Nanobody substitutions against a KTSC domain-containing protein

The binder, a nanobody, covered a patch of helix, strand and loop on its target, a KTSC domain-containing protein from Pseudomonadota. This surface included a partly hydrophobic site, a run of glutamates and an arginine-rich strand. All structures and binding effects here were computed rather than measured, and may be mistaken.

Target sequence: MEMKRLNATGLRSAGYDERSRKLVVETTAGTFEYSNVSPEVYRRLMASPSPASYYRESIEEEEYARRRVSDPSRPKADPNSLFD

Starting binder sequence: EVQLVESGGGLVQPGGSLRLSCAASGRTISDLDMAWYRQAPGKGRELVAGITIFGSTNYADSVKGRFTISRDNAKNTLYLQMNSLRPEDTAVYYCAAATQGLPNPNGFPESEFDYWGQGTLVTVSS

Computed backbone of the complex, before any changes:
């Protein structure tokens, strides 16, 4: 799955696999895999003038099954705290 | 590490309003899913309202239409506006934050929250 960058607050990248119909979204709070997502939803996310609003309204708030996935390149959203 | 400090609790008459604040430090709240919980005397802690980093909200049925969760990222502060208060709203209110995104944005399970404030008491006296 090729991940493409998003220029929006809270969103880092998204990728889609037409074969599995899985959408993966990397956010500053974590990376999530959504199941049974149409390719049209992915295309609209990537083309949206407001990707964060589209994500909230059309993906996060929808009833797609999602799971949290590992993100070994986790962004530096963590403040410089020595005791996390 | 995230520190959460609630304020704004107090004594209020039924039908009154209060606004609770939760000042966060250690991390920007723009990267945290957050919630308000409450615990009445002799009861378990229950979700009141939650908000994701993208602004998706969830409210307990008992508070829908009366309470509003919001945040101000510039002030790093979470709010709970409580209107039309009832005696059954009397509880200690807690702010909570999750450092990893919730597995389901329609559920705000207590076990997913890593950081908790000290609580602020709200008393609604008839």
């Amino acid at each position: 799955m090729e991940m493409k960058r998003l220029n929006a607050t809270g969103l880092r990248s998204a990728g889609y696999d037409e074969r599995s119909r899985k959408l993966v979204v990397e956010t500053t709070a974590g990376t999530f895999e959504y199941s049974n997502v149409s390719p049209e939803v992915y295309r609209r996310l990537m083309a949206s003038p407001s990707p964060a609003s589209y994500y909230r309204e059309s993906i996060e708030e929808e009833e797609y099954a999602r799971r949290r996935v590992s993100d070994p390149s986790r962004p530096k959203a963590d403040p410089n705290s020595l005791f996390d | 590490e995230v520190q959460l400090v609630e304020s704004g609790g107090g004594l209020v008459q039924p039908g009154g309003s209060l606004r609770l604040s939760c000042a966060a430090s250690g991390r920007t709240i723009s990267d945290l899913d957050m919630a308000w919980y409450r615990q009445a005397p002799g009861k378990g802690r229950e979700l009141v309202a939650g908000i994701t980093i993208f602004g998706s909200t969830n409210y307990a049925d008992s508070v829908k239409g009366r309470f509003t969760i919001s945040r101000d990222n510039a002030k790093n502060t979470l709010y709970l506006q409580m209107n039309s208060l009832r005696p059954e709203d009397t509880a200690v209110y807690y702010c909570a934050a999750a450092t990893q995104g919730l597995p389901n944005p329609n559920g705000f399970p207590e076990s997913e929250f890593d950081y908790w404030g000290q609580g602020t008491l709200v008393t609604v006296s008839s």

Numbering ran sequentially along each chain, not by an antibody scheme. At the start, the binder's CDR1 met target Thr28, CDR2 covered the hydrophobic site and target Glu60 and Glu61, and CDR3 lay along target Arg66 and Arg68.

Candidate 1. What happened to predicted binding with Pro105His, in CDR3, was that it went down. Proline had rested against target Glu60 and Arg66. Histidine kept Glu60, reached target Glu63 and hydrogen-bonded to the Glu62 backbone, but left Arg66, while binder Asp31 lost its hydrogen bond to target Thr28. The gains apparently did not cover the losses.

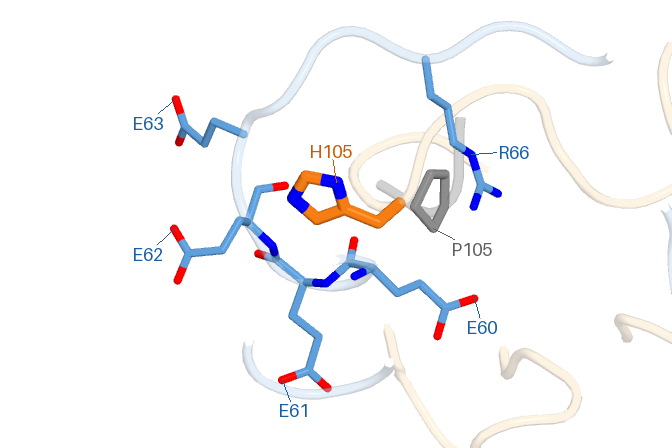
Pro105His beside target Glu60, Glu62, Glu63 and Arg66, with the old side chain gray, the new one orange and target residues blue. The close-ups each come from a single predicted structure, whose polar contacts are dashed; the text counts only contacts that most of the models share.

Candidate 2. Here Asp31Asn, in CDR1, kept modelled binding about steady. Both side chains hydrogen-bonded to target Thr28, suggesting that this neutral hydroxyl partner did not require a charge. The substitution was not kept.

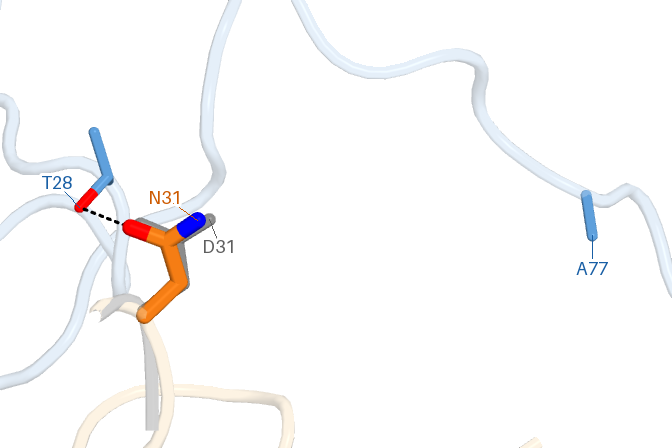
Asp31Asn with target Thr28 and Ala77.

Candidate 3. In predicted binding, the CDR2 variant Phe54Trp was severely impaired. Phenylalanine had nestled among target Gly10, Leu11, Thr27, Ala52, Tyr55, Arg56 and Glu60, its backbone hydrogen-bonded to Arg56. The variant could not be placed reliably on the target, perhaps because the larger indole did not fit this pocket.

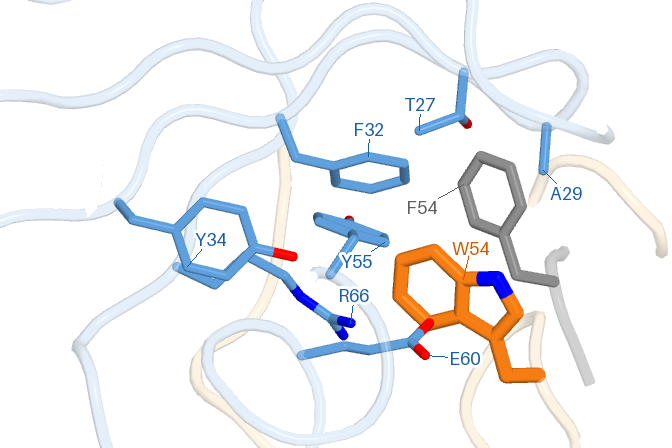
Phe54Trp with target residues including Thr27, Phe32, Tyr55 and Glu60.

Candidate 4. With Gly55Trp, in CDR2, computed binding deteriorated relative to the best design so far. Both residues only grazed target Arg56, so the contacts did not explain the decline. The loop may have preferred glycine's backbone freedom.

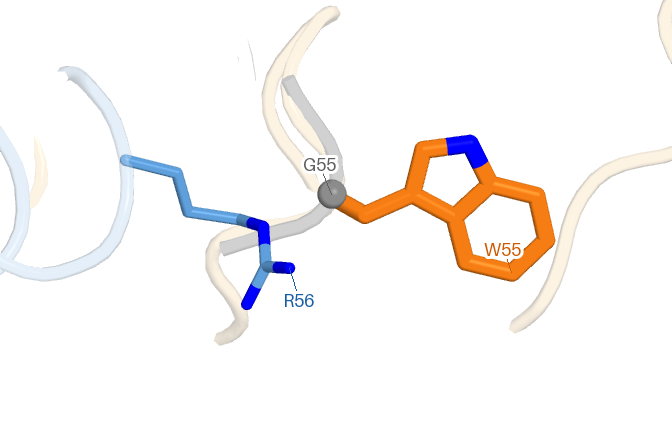
Gly55Trp beside target Arg56.

Candidate 5. Predicted engagement of the target by the CDR3 variant Asn106Arg intensified. Asparagine had hardly reached target Glu62, whereas arginine hydrogen-bonded to that residue's backbone and lay against target Glu63. A long, positive side chain plausibly suited this acidic loop, although no salt bridge appeared. Arg106 was carried forward.

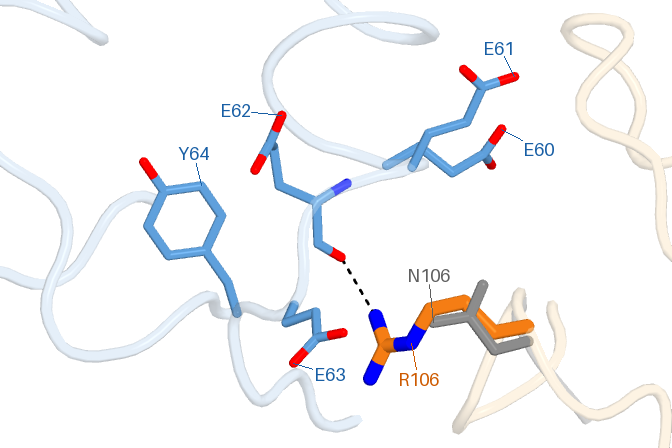
Asn106Arg with the target stretch from Glu60 to Tyr64.

Candidate 6. What Ser111Glu, in CDR3, did to expected binding was to leave it about where it was. Neither residue made lasting contact with the target, so the added charge seemed to have no partner there. Ser111 stayed.

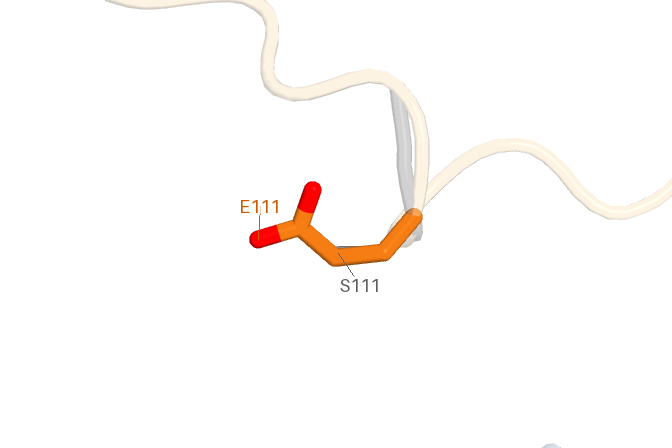
Ser111Glu, with the old binder laid onto the new pose and no target residue close enough to draw.

Candidate 7. Here Gly55Pro sharply lowered predicted binding. Glycine had merely brushed target Arg56, yet the proline variant had no dependable bound arrangement. Proline restricts the backbone and may have distorted CDR2 next to binder Phe54. Together with the tryptophan result, this suggested that glycine mattered for loop shape.

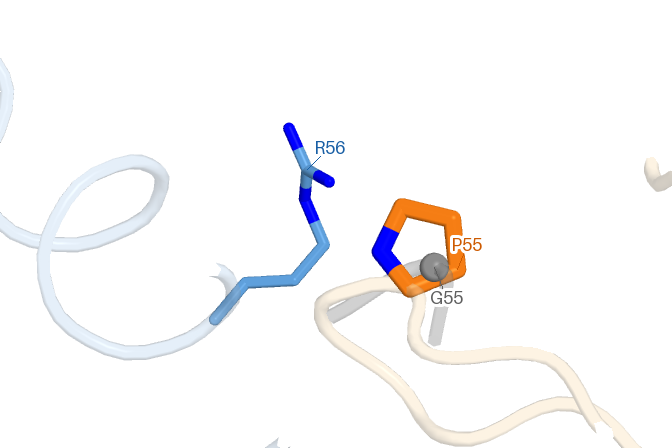
Gly55Pro beside target Arg56.

Candidate 8. In modelled binding, the CDR2 variant Ser56Asp was greatly impaired. Serine had sat against target Glu60 and Glu61 and hydrogen-bonded to both. With aspartate, the binder's placement became uncertain. Replacing a hydrogen-bond donor with a negative charge beside these carboxylates probably introduced repulsion.

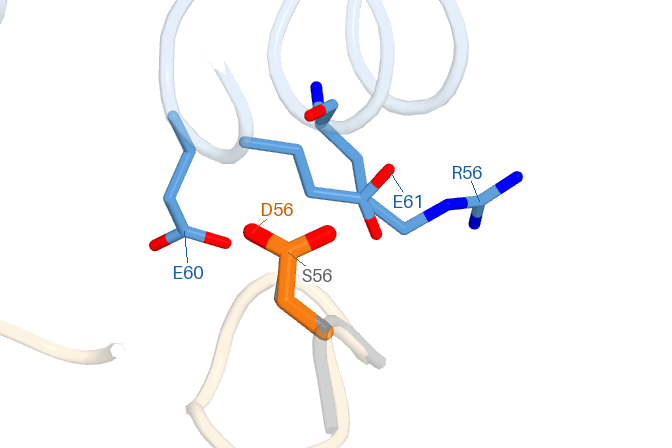
Ser56Asp laid onto the earlier design's pose, with target Arg56, Glu60 and Glu61.

Candidate 9. With Phe54Tyr, predicted binding fell far below that of the best design so far. No convincing complex emerged, although tyrosine added only a hydroxyl. The pocket that had held phenylalanine, lined by target Leu11, Ala52 and Tyr55 among others, may have lacked the room or a partner for that polar group.

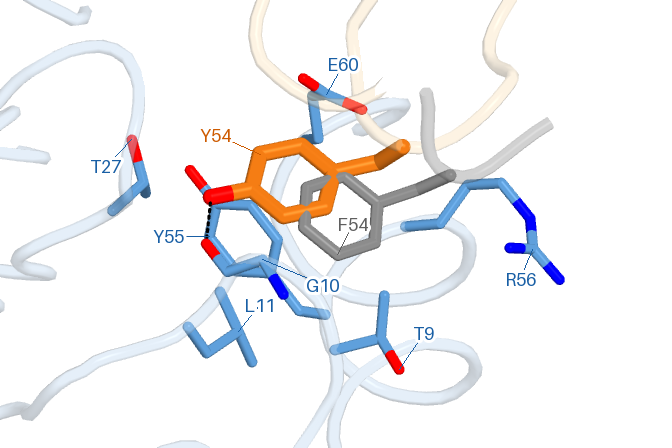
Phe54Tyr with target residues including Gly10, Leu11, Thr27 and Tyr55.

Candidate 10. Computed engagement by the CDR2 variant Ile53Ser waned steeply. Isoleucine had pressed against target Ala29, which serine scarcely reached, and binder Phe54 lost its contact with target Glu60. The branched hydrocarbon probably covered the alanine's methyl group and helped seat the neighbouring ring.

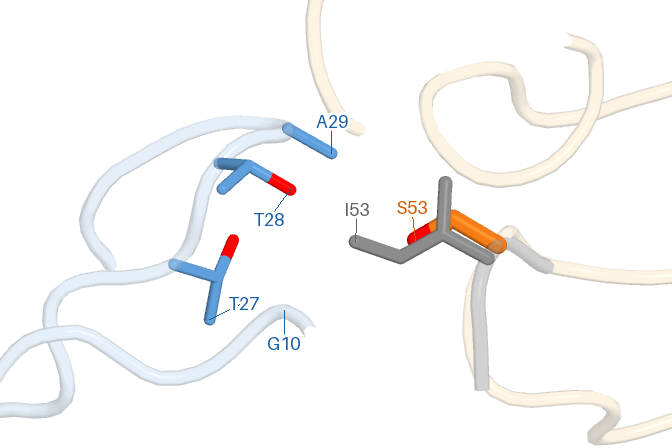
Ile53Ser with target Gly10, Thr27, Thr28 and Ala29.

Candidate 11. What happened to predicted binding with Leu102Gln, in CDR3, was that it dropped a long way. Leucine had hydrogen-bonded to target Arg66 through its backbone, and the variant could not be positioned with confidence. Glutamine has the same backbone, so that contact alone offered no explanation. The nonpolar side chain may have supported the loop.

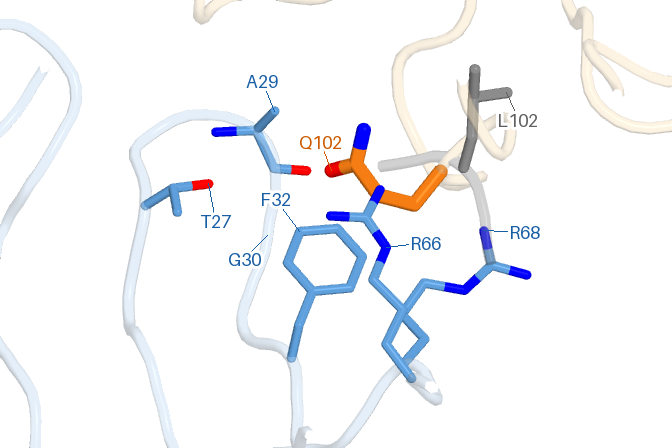
Leu102Gln laid onto the earlier design's pose, with target residues including Ala29, Phe32, Arg66 and Arg68.

Candidate 12. Here Ser56Ile greatly lowered expected binding. Isoleucine lacked the hydroxyl that suited hydrogen bonding to target Glu60 and Glu61, and no reliable pose was found. Since acidic and hydrophobic replacements both fared badly, the site appeared to favor a small, neutral donor.

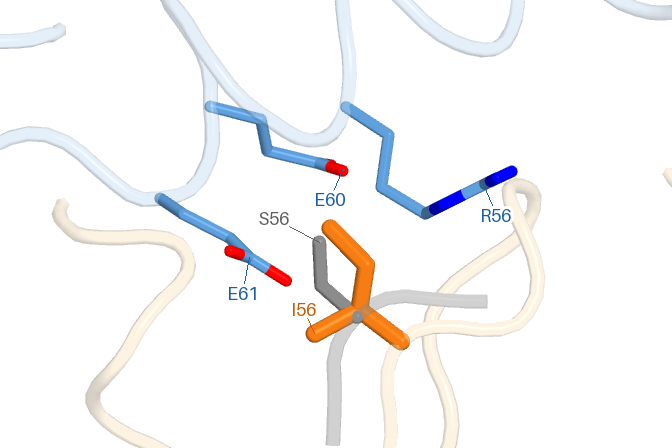
Ser56Ile with target Arg56, Glu60 and Glu61.

Candidate 13. In computed binding, the Phe54Leu variant was heavily impaired. Phenylalanine's seat between target Leu11, Thr27 and the helix gave way to an uncertain binding arrangement. Leucine is hydrophobic but smaller and not flat, so all the replacements tried here pointed to a pocket closely matched to a phenyl ring.

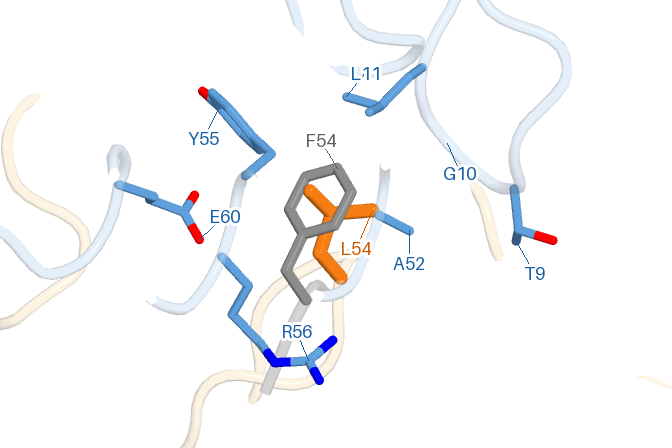
Phe54Leu with target residues including Leu11, Ala52, Tyr55 and Arg56.

Candidate 14. With Pro103Asp, in CDR3, predicted binding improved on the best design so far. In that design proline only skimmed target Arg66 and Arg68, whereas aspartate lay against target Arg67 and hydrogen-bonded to the Arg68 backbone. Binder Phe54 lost contact with target Glu60, and binder Glu112 lost its salt bridge to target Arg68. An acid beside this basic strand seemed to outweigh both costs, and Asp103 was carried forward.

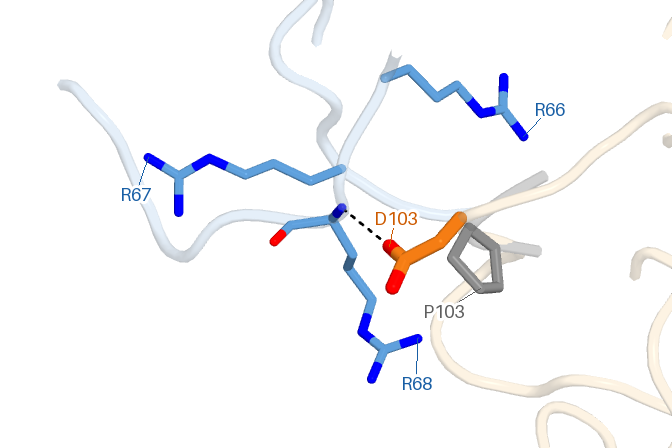
Pro103Asp with target Arg66, Arg67 and Arg68.

Candidate 15. Modelled engagement by the CDR3 variant Asp114Gln waned. Neither residue consistently touched the target. Binder Asp103 gained a salt bridge to target Arg68 but left Arg67, and binder Ile53 lost a recently gained contact with target Thr28. The effect was presumably indirect, perhaps through loop positioning.

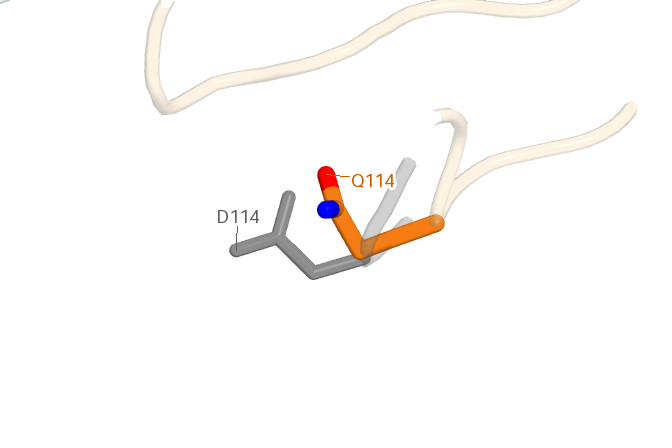
Asp114Gln, with no target residue close enough to draw.

Candidate 16. What happened to predicted binding with Leu32Ile, in CDR1, was that it went up. Neither isomer held a contact with the target, but binder Asp103 gained a salt bridge to target Arg68 while binder Gln100 stopped resting against that arginine. The changed branching may have adjusted the loops. The same bridge had appeared in candidate 15, so it was not a full explanation. Ile32 was carried forward.

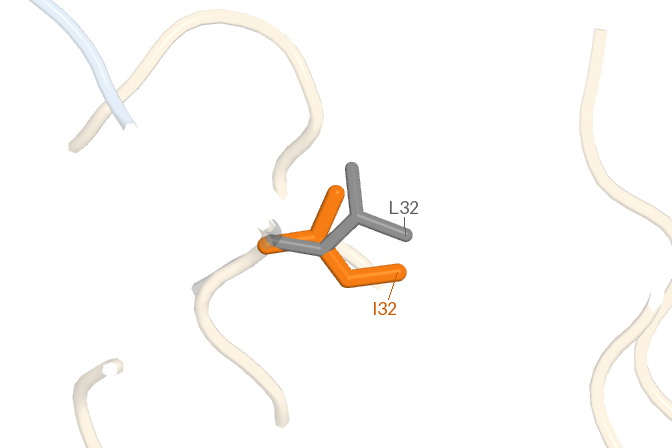
Leu32Ile, with no target residue near enough to show.

Candidate 17. Here the reversion Asp103Pro lowered computed binding. Aspartate had lain against target Arg68, hydrogen-bonded to its backbone and paired with its charge, while proline made only glancing contact with target Arg66 and Arg68. This supported a contribution from Asp103 itself, which stayed.

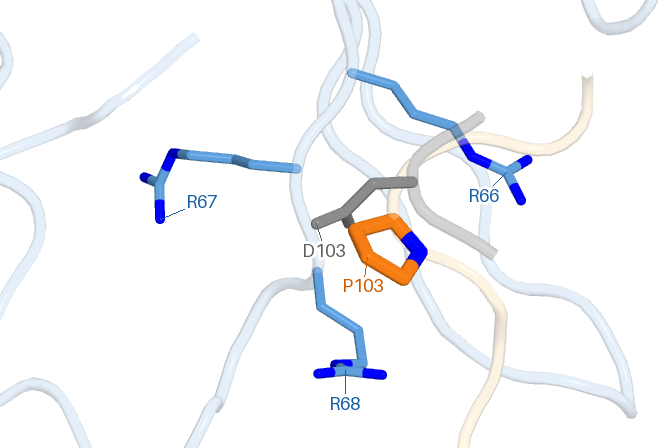
Asp103Pro with target Arg66, Arg67 and Arg68.

Candidate 18. In predicted binding, the CDR3 variant Gly101Tyr was severely impaired. Glycine's backbone had hydrogen-bonded to target Arg68 and to the backbone of target Ala29. The variant yielded no trustworthy complex, probably because such a close approach left no room for an aromatic side chain.

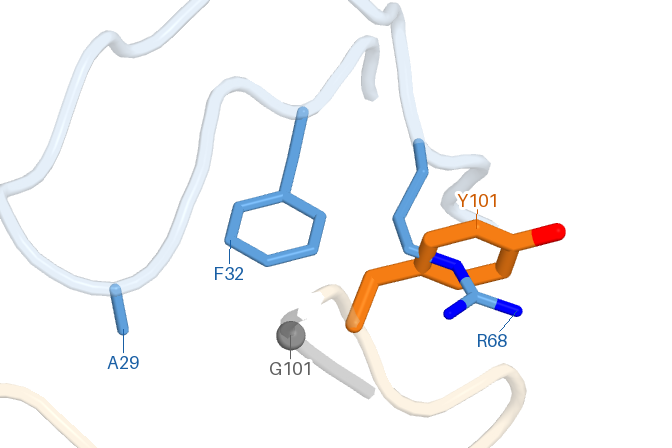
Gly101Tyr laid onto the earlier design's pose, with target Ala29, Phe32 and Arg68.

The best design overall was candidate 16, which combined Leu32Ile, Pro103Asp and Asn106Arg. Its predicted binding was far better than the starting design's, and its interface was modelled with confidence.

Final binder sequence: EVQLVESGGGLVQPGGSLRLSCAASGRTISDIDMAWYRQAPGKGRELVAGITIFGSTNYADSVKGRFTISRDNAKNTLYLQMNSLRPEDTAVYYCAAATQGLDNPRGFPESEFDYWGQGTLVTVSS

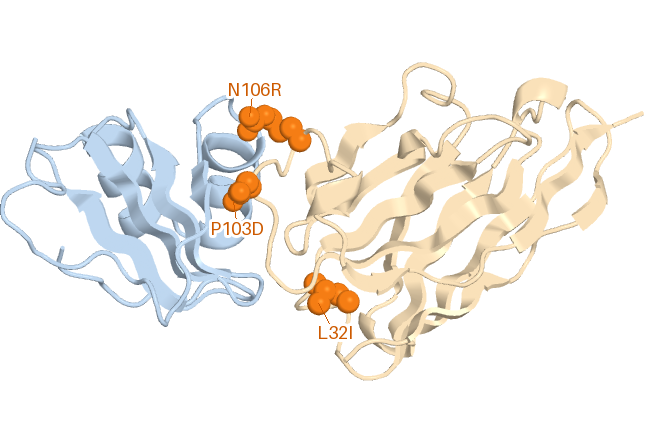
The whole final complex, with the target pale blue, the binder pale orange and the side chains that differ from the start as orange spheres.

In the binder's CDR2, the predictions favored a plain phenyl ring at position 54 for the target pocket around Leu11 and Tyr55, with hydrophobic isoleucine at 53 and flexible glycine at 55. A small hydroxyl side chain at 56 suited target Glu60 and Glu61. Binder Thr52 also hydrogen-bonded to target Glu60 but was never varied.

In CDR3, they favored Gly101 for close backbone contact, Leu102 beside it and Pro105 against target Glu60 and Arg66. The direct gains matched the local charge, with binder Asp103 at target Arg68 and binder Arg106 at target Glu62 and Glu63. In CDR1, aspartate or asparagine served at 31. Away from direct contact, binder Ile32 and Asp114 were preferred.

The changes to avoid, on these predictions, were resizing or adding polarity to binder Phe54, replacing Gly55 or Gly101 with bulky or rigid residues, making positions 53 or 102 polar, and placing an acid or a bulky hydrophobe at 56, facing the target's glutamates.